# Reading a nanobody interface, mutation by mutation

The starting design is a 122-residue nanobody that rests its CDR loops and part of its framework against a zinc finger CHC2-type domain-containing protein from Eubacteriales.

Target: MEASKVIRKVHMDCPLCDKKHDVEERKRLASITIKGDKVDYEEHFFYCINADEEEREFETGAMANENLLNARNAYRVLHGLLTSEY

Starting design: EVQLVESGGGLVQPGGSLRLSCAASGFTGSFDFMAWYRQAPGKGRELVAGIDKGGNTNYADSVKGRFTISRDNAKNTLYLQMNSLRPEDTAVYYCAAETFEGGGPVSLDIYWGQGTLVTVSS

Predicted structure:
Amino acid sequence: MEASKVIRKVHMDCPLCDKKHDVEERKRLASITIKGDKVDYEEHFFYCINADEEEREFETGAMANENLLNARNAYRVLHGLLTSEY
Amino acid sequence: EVQLVESGGGLVQPGGSLRLSCAASGFTGSFDFMAWYRQAPGKGRELVAGIDKGGNTNYADSVKGRFTISRDNAKNTLYLQMNSLRPEDTAVYYCAAETFEGGGPVSLDIYWGQGTLVTVSS
Repeated sequence: MEASKVIRKVHMDCPLCDKKHDVEERKRLASITIKGDKVDYEEHFFYCINADEEEREFETGAMANENLLNARNAYRVLHGLLTSEY
Repeated sequence: EVQLVESGGGLVQPGGSLRLSCAASGFTGSFDFMAWYRQAPGKGRELVAGIDKGGNTNYADSVKGRFTISRDNAKNTLYLQMNSLRPEDTAVYYCAAETFEGGGPVSLDIYWGQGTLVTVSS
């Protein structure tokens, strides 16, 4: 079971099921490596209940950009904390 | 009426390059976000790369370092430079324009082009 939480529903023309419907926006804690550092951040994704259970997650371009910005902001905070100690 | 017209698809050998273009018309401003998606047979459309008005980009892990997205906001034109192409890149590539409806409930408008076929095969 994925450790994720529904935040809201977004009405869109869903790329997975090809229907215009309210798609769940969910969040989870994720990790990514940026310039050699492991960075934890809040990842958002869309969840289509109409798709096969194994392939319900997707991102739109806007959401992928938000996730990338969130990860990069977490990296910046980590570096700021490290540099401010010295 | 918003129309997106893709061009530049074709047949190319592994390791080759293609440049896709997408001309958008029928919209009086610029889109908040534009993106390339692709759809292989039997699969849903997946995001390949995206770019916002300010030029901030994102890429699927499978294409990072090989594909470059760019846009011309004045012309509402989107580009995808595809290098080091692999057979697994074979798909119909769709241009998408994304915008939020102003002032209302959370709603994402996605406008789709008709697609351009990219085949990578020896």

The binder's Tyr37, Asn58 and Glu98 hydrogen-bond to the backbone of target Gly61, with binder Phe33 and Leu47 packed alongside. In CDR3, Val106 and Leu108 pair backbone to backbone with His11 on a target strand. All structures and binding effects here are predictions, not measurements. Each variant mutates the binder's current lead, initially the starting design.

## The CDR2 and CDR3 loops

Q: Should I expect Asp52 to Glu to boost binding?

A: No, expect a decline. In CDR2, Asp52 only grazes target Asn65. Glutamate keeps the charge but reaches further, which may fit poorly. The variant has no reliable pose to confirm this.

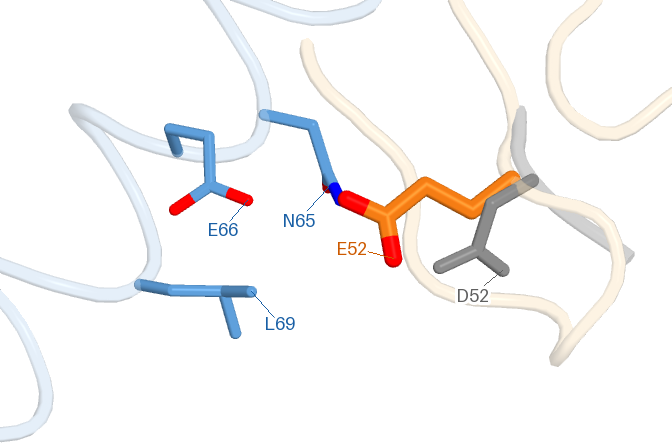
Asp52 to Glu overlaid on the earlier pose, with the old side chain gray, the new one orange, and target Asn65, Glu66 and Leu69 blue. Dashes in these pictures mark polar contacts in a single prediction; only those that persist from model to model count as bonds in the text.

Q: With Phe100 to Leu and Ser107 to Asp, is binding tightened or loosened?

A: Loosened, by the look of the prediction. In CDR3, Phe100 has no lasting target contact, while Ser107 brushes target Val10 and His11. The variant cannot be placed confidently, and neither mutation can be blamed alone.

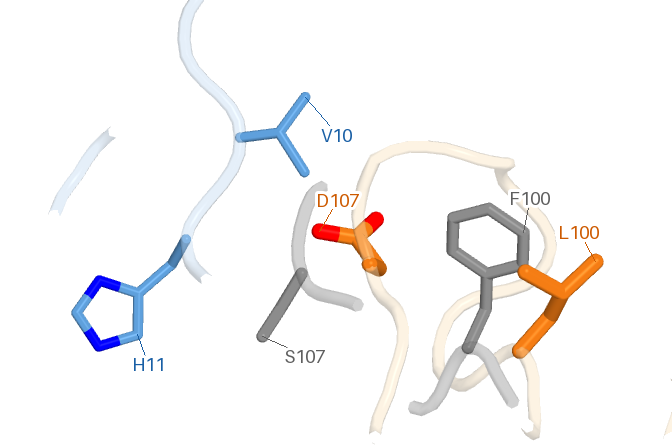
Phe100 to Leu and Ser107 to Asp on the earlier pose, with target Val10 and His11.

Q: What would you expect from Asn58 to Thr together with Leu108 to Thr?

A: Expect weaker binding, probably. Besides bonding to target Gly61, Asn58 lies against target Ala64 and Asn65, while Leu108 covers target Met12 and Thr60. Short, branched threonine might lack the reach at either site, but no dependable pose emerges.

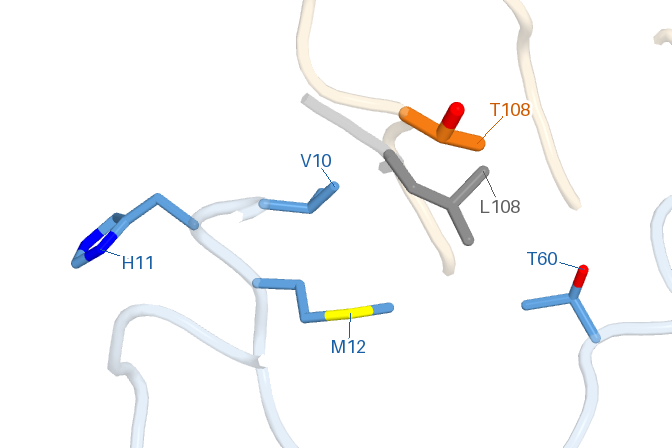
Leu108 to Thr, with target Val10, His11, Met12 and Thr60.

Q: Is Ile110 to Asn deleterious to binding?

A: Yes, it is predicted to be. This CDR3 isoleucine lightly touches target Met12, Asp13 and Thr60. A polar replacement may remove nonpolar cover or unsettle the loop, though its placement is uncertain.

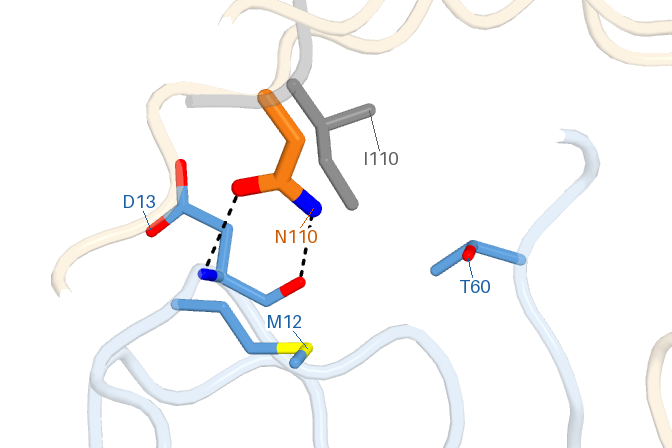
Ile110 to Asn, with target Met12, Asp13 and Thr60.

Q: I would appreciate your view: does Asn58 to His make the binder stick better?

A: No, predicted binding stays roughly where it was. Histidine keeps contact with target Ala64 but loses the Gly61 bond and Asn65 packing. Binder Phe100 now meets target Ala62, perhaps compensating. The starting design remains the current lead.

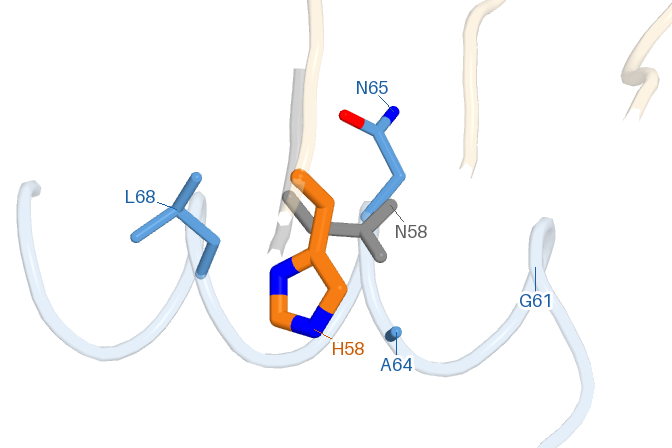
Asn58 to His, with target Gly61, Ala64, Asn65 and Leu68.

## The target's helix and strand

Q: Would you tell me whether Glu98 to Tyr with Asp109 to Glu is a gain or a loss?

A: A predicted loss. In CDR3, Glu98 rests on target Thr60 and bonds to the backbone of Gly61 and Ala62, whereas Asp109 has no steady partner. Losing the Glu98 carboxylate is a plausible cause, but the mutations come together and the pose is unresolved.

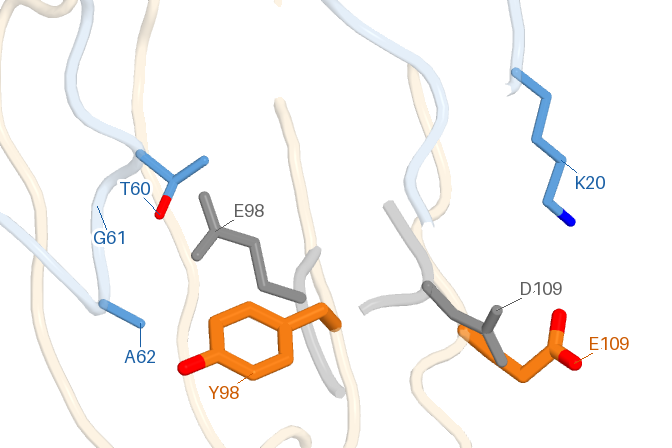
Glu98 to Tyr and Asp109 to Glu on the earlier pose, with target Lys20, Thr60, Gly61 and Ala62.

Q: Should I expect Phe33 to Ala to boost binding?

A: Yes, a boost is predicted. The CDR1 ring lies against target Gly61, Ala62 and Asn65. Alanine keeps only the Ala62 contact, while binder Leu47 gains packing against target Glu59. Removing bulk may let the surfaces settle together. This variant becomes the current lead.

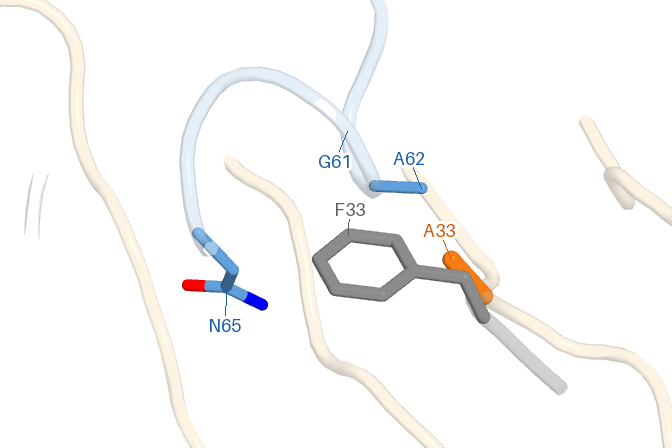
Phe33 to Ala, with target Gly61, Ala62 and Asn65.

Q: With Val106 to Trp, is binding tightened or loosened?

A: Seemingly neither, as modelled. The backbone bond to target His11 survives, and tryptophan adds contact with target Arg8. This position may contribute mainly through its backbone. Valine stays.

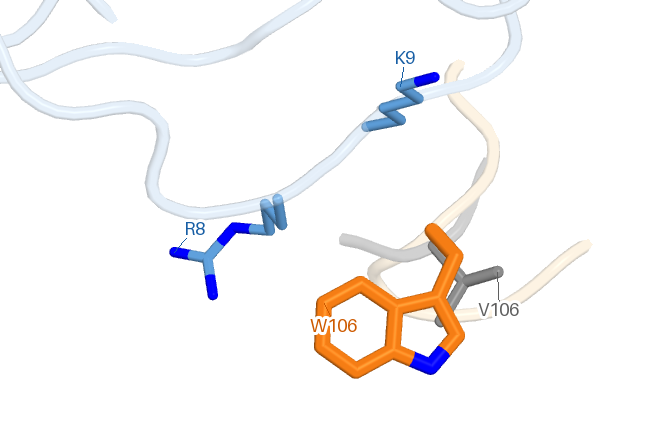
Val106 to Trp, with target Arg8 and Lys9.

Q: What would you expect if Glu98 to Leu were applied?

A: Expect much weaker binding. Leucine's side chain cannot accept hydrogen bonds from target Gly61 and Ala62, and no convincing pose remains. Exposed backbone NH groups at the start of a helix suit a carboxylate, which could also explain the earlier tyrosine variant.

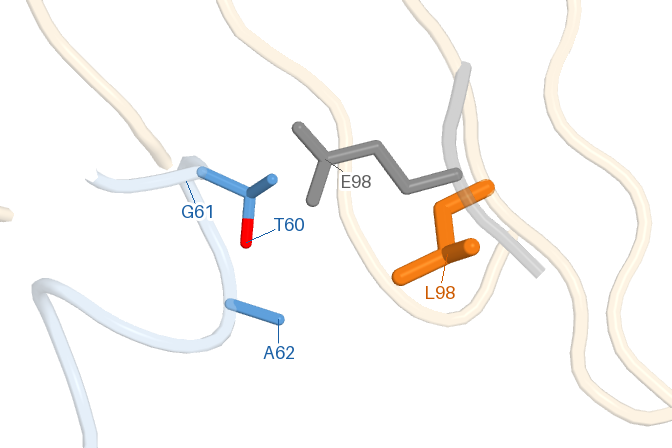
Glu98 to Leu on the earlier pose, with target Thr60, Gly61 and Ala62.

Q: Is Asn58 to Asp deleterious to binding?

A: Yes, severely so in the prediction. In the current lead, Asn58 hydrogen-bonds to target Asn65 as well as the Gly61 backbone. Aspartate is similar in shape but charged and unable to donate such bonds. Since histidine was tolerated without the Gly61 bond, charge may be the larger problem, though the new pose is uncertain.

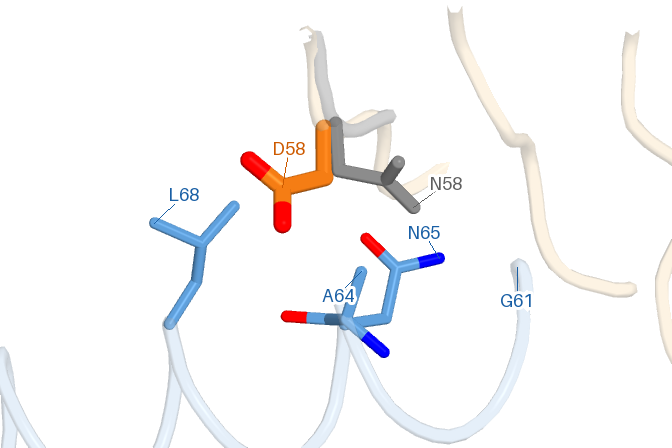
Asn58 to Asp on the earlier pose, with target Gly61, Ala64, Asn65 and Leu68.

## The edges of the interface

Q: In your view, do Asn56 to Leu and Pro105 to Arg make the binder stick better?

A: Yes, they improve predicted binding. In CDR2, Leu56 keeps the backbone bond to target Asn65 and adds packing against Asn65, Leu68 and Leu69, a largely nonpolar helix surface suited to leucine. In CDR3, Arg105 replaces proline's contact with target Arg8 by placing a like charge nearby. Leucine looks the likelier contributor, but neither is tested alone. Both enter the current lead.

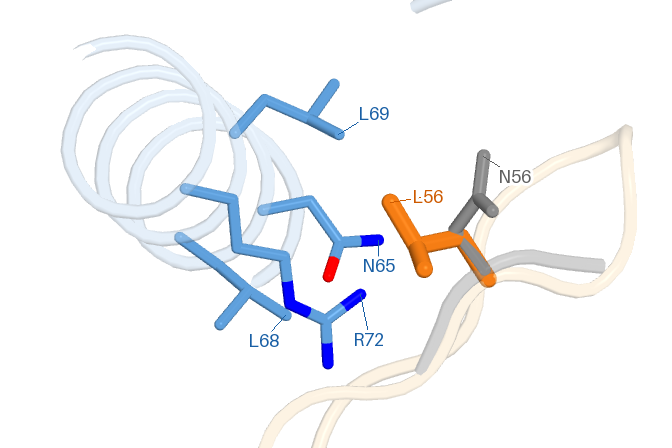
Asn56 to Leu, with target Asn65, Leu68, Leu69 and Arg72.

Q: Would you call Gly102 to Glu a gain or a loss?

A: A wash, by the prediction. This CDR3 glycine has no steady partner, whereas glutamate forms a salt bridge with target Arg8. Binder Arg105 also leaves that arginine, bonding to and resting on target His11 and pairing with target Asp22. The cost of shedding water may offset these attractions. Glycine stays.

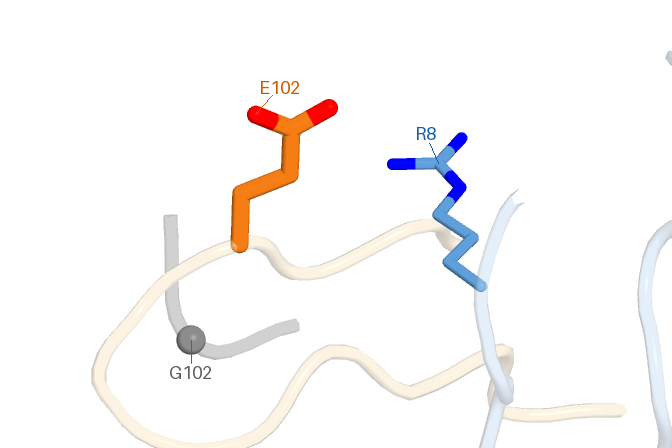
Gly102 to Glu, with target Arg8.

## Around target Thr60, Asn65 and His11

Q: Should I expect Ala33 to Tyr to boost binding?

A: No, expect a steep decline. Tyrosine touches target Gly61 as well as Ala62, but binder Arg45 loses its packing against target Pro15, as does binder Asn58 against target Asn65. Like phenylalanine, this ring may prop the surfaces apart.

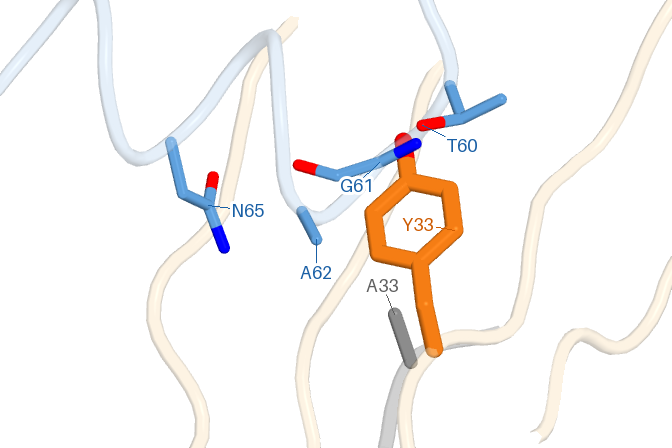
Ala33 to Tyr, with target Thr60, Gly61, Ala62 and Asn65.

Q: With Leu108 to Phe, is binding tightened or loosened?

A: Greatly loosened, as computed. Leu108 pairs with the backbone of target His11 and nestles against Met12 and Thr60, while the variant finds no trustworthy pose. Together with the earlier threonine double mutant, this suggests a space that fits leucine closely.

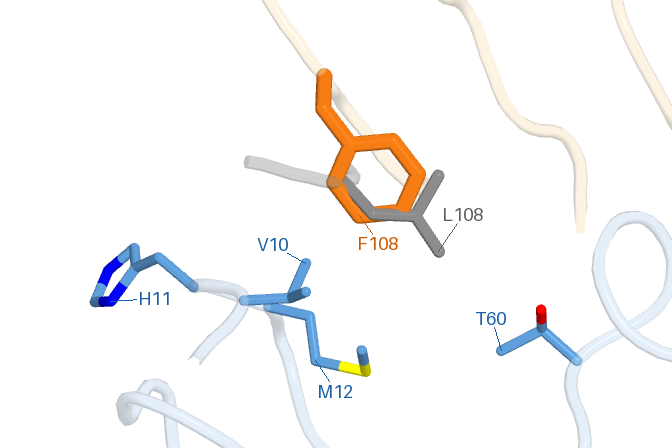
Leu108 to Phe on the earlier pose, with target Val10, His11, Met12 and Thr60.

Q: What would you expect from Asp52 to Asn?

A: Expect stronger binding, probably. By now Asp52 hydrogen-bonds to target Asn65, and asparagine packs against it instead. Binder Glu98 gains a hydrogen bond to target Thr60, while binder Arg45 loses a salt bridge to target Asp18. Given glutamate's earlier result, a compact, neutral side chain may suit this site. Asn52 joins the current lead.

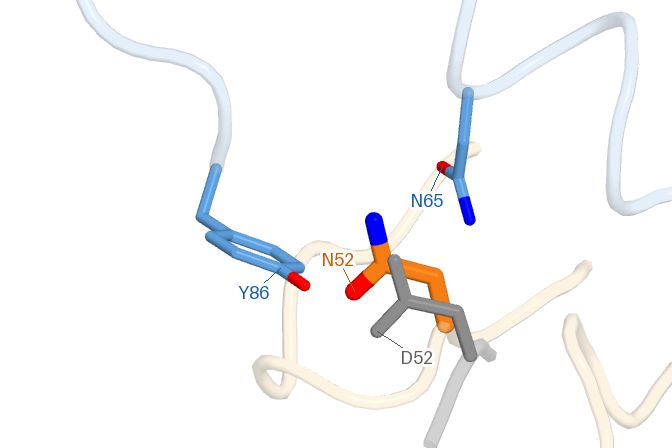
Asp52 to Asn, with target Asn65 and Tyr86.

Q: Is Ser107 to Ile deleterious to binding?

A: Yes, a large loss is predicted. Ser107 rests on target His11, between the binder residues that pair with its backbone. Bulky, branched isoleucine may disrupt that pairing, although there is no firm pose to show it.

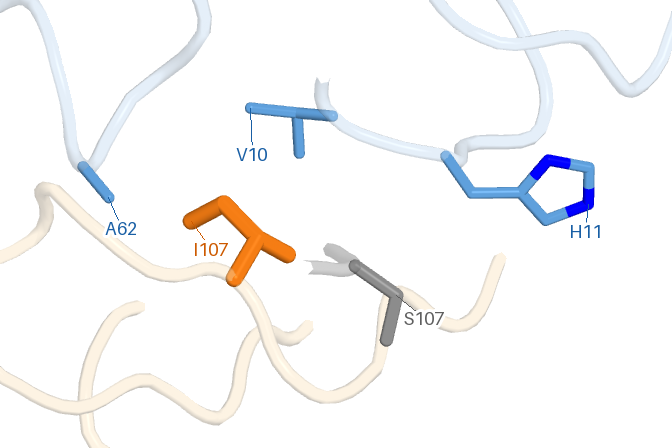
Ser107 to Ile on the earlier pose, with target Val10, His11 and Ala62.

## The whole interface

The best design carries Phe33 to Ala, Asp52 to Asn, Asn56 to Leu and Pro105 to Arg. It is predicted to bind far better than the start, with moderate confidence in the modelled interface.

Final design: EVQLVESGGGLVQPGGSLRLSCAASGFTGSFDAMAWYRQAPGKGRELVAGINKGGLTNYADSVKGRFTISRDNAKNTLYLQMNSLRPEDTAVYYCAAETFEGGGRVSLDIYWGQGTLVTVSS

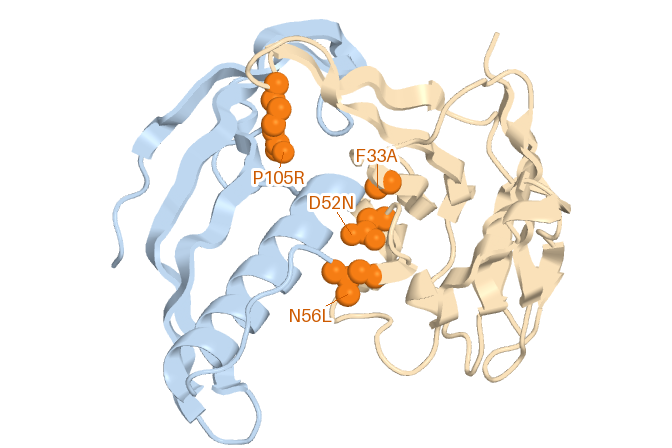
The final complex, with the target pale blue, the binder pale orange and the mutated side chains as orange spheres.

At the start of the target's helix, the predictions favor backbone hydrogen bonds from the binder's Glu98 carboxylate, Tyr37 and neutral Asn58, with a small residue at binder position 33 leaving room. Further along, they favor neutral Asn52 against target Asn65 and, probably, nonpolar Leu56 against target Leu68 and Leu69.

On the strand, they favor keeping the backbone pairing of binder positions 106 and 108 with target His11, with small serine at 107 and leucine at 108. Binder Ile110 is also worth keeping, and framework Arg45, Leu47 and Trp112 supply contacts with the target's loops.

The predictions argue against aromatic rings at binder positions 33 and 108, negative charge at 52 and 58, bulk at 107 and removing the carboxylate at 98. Extra contacts with target Arg8 bring no clear predicted benefit.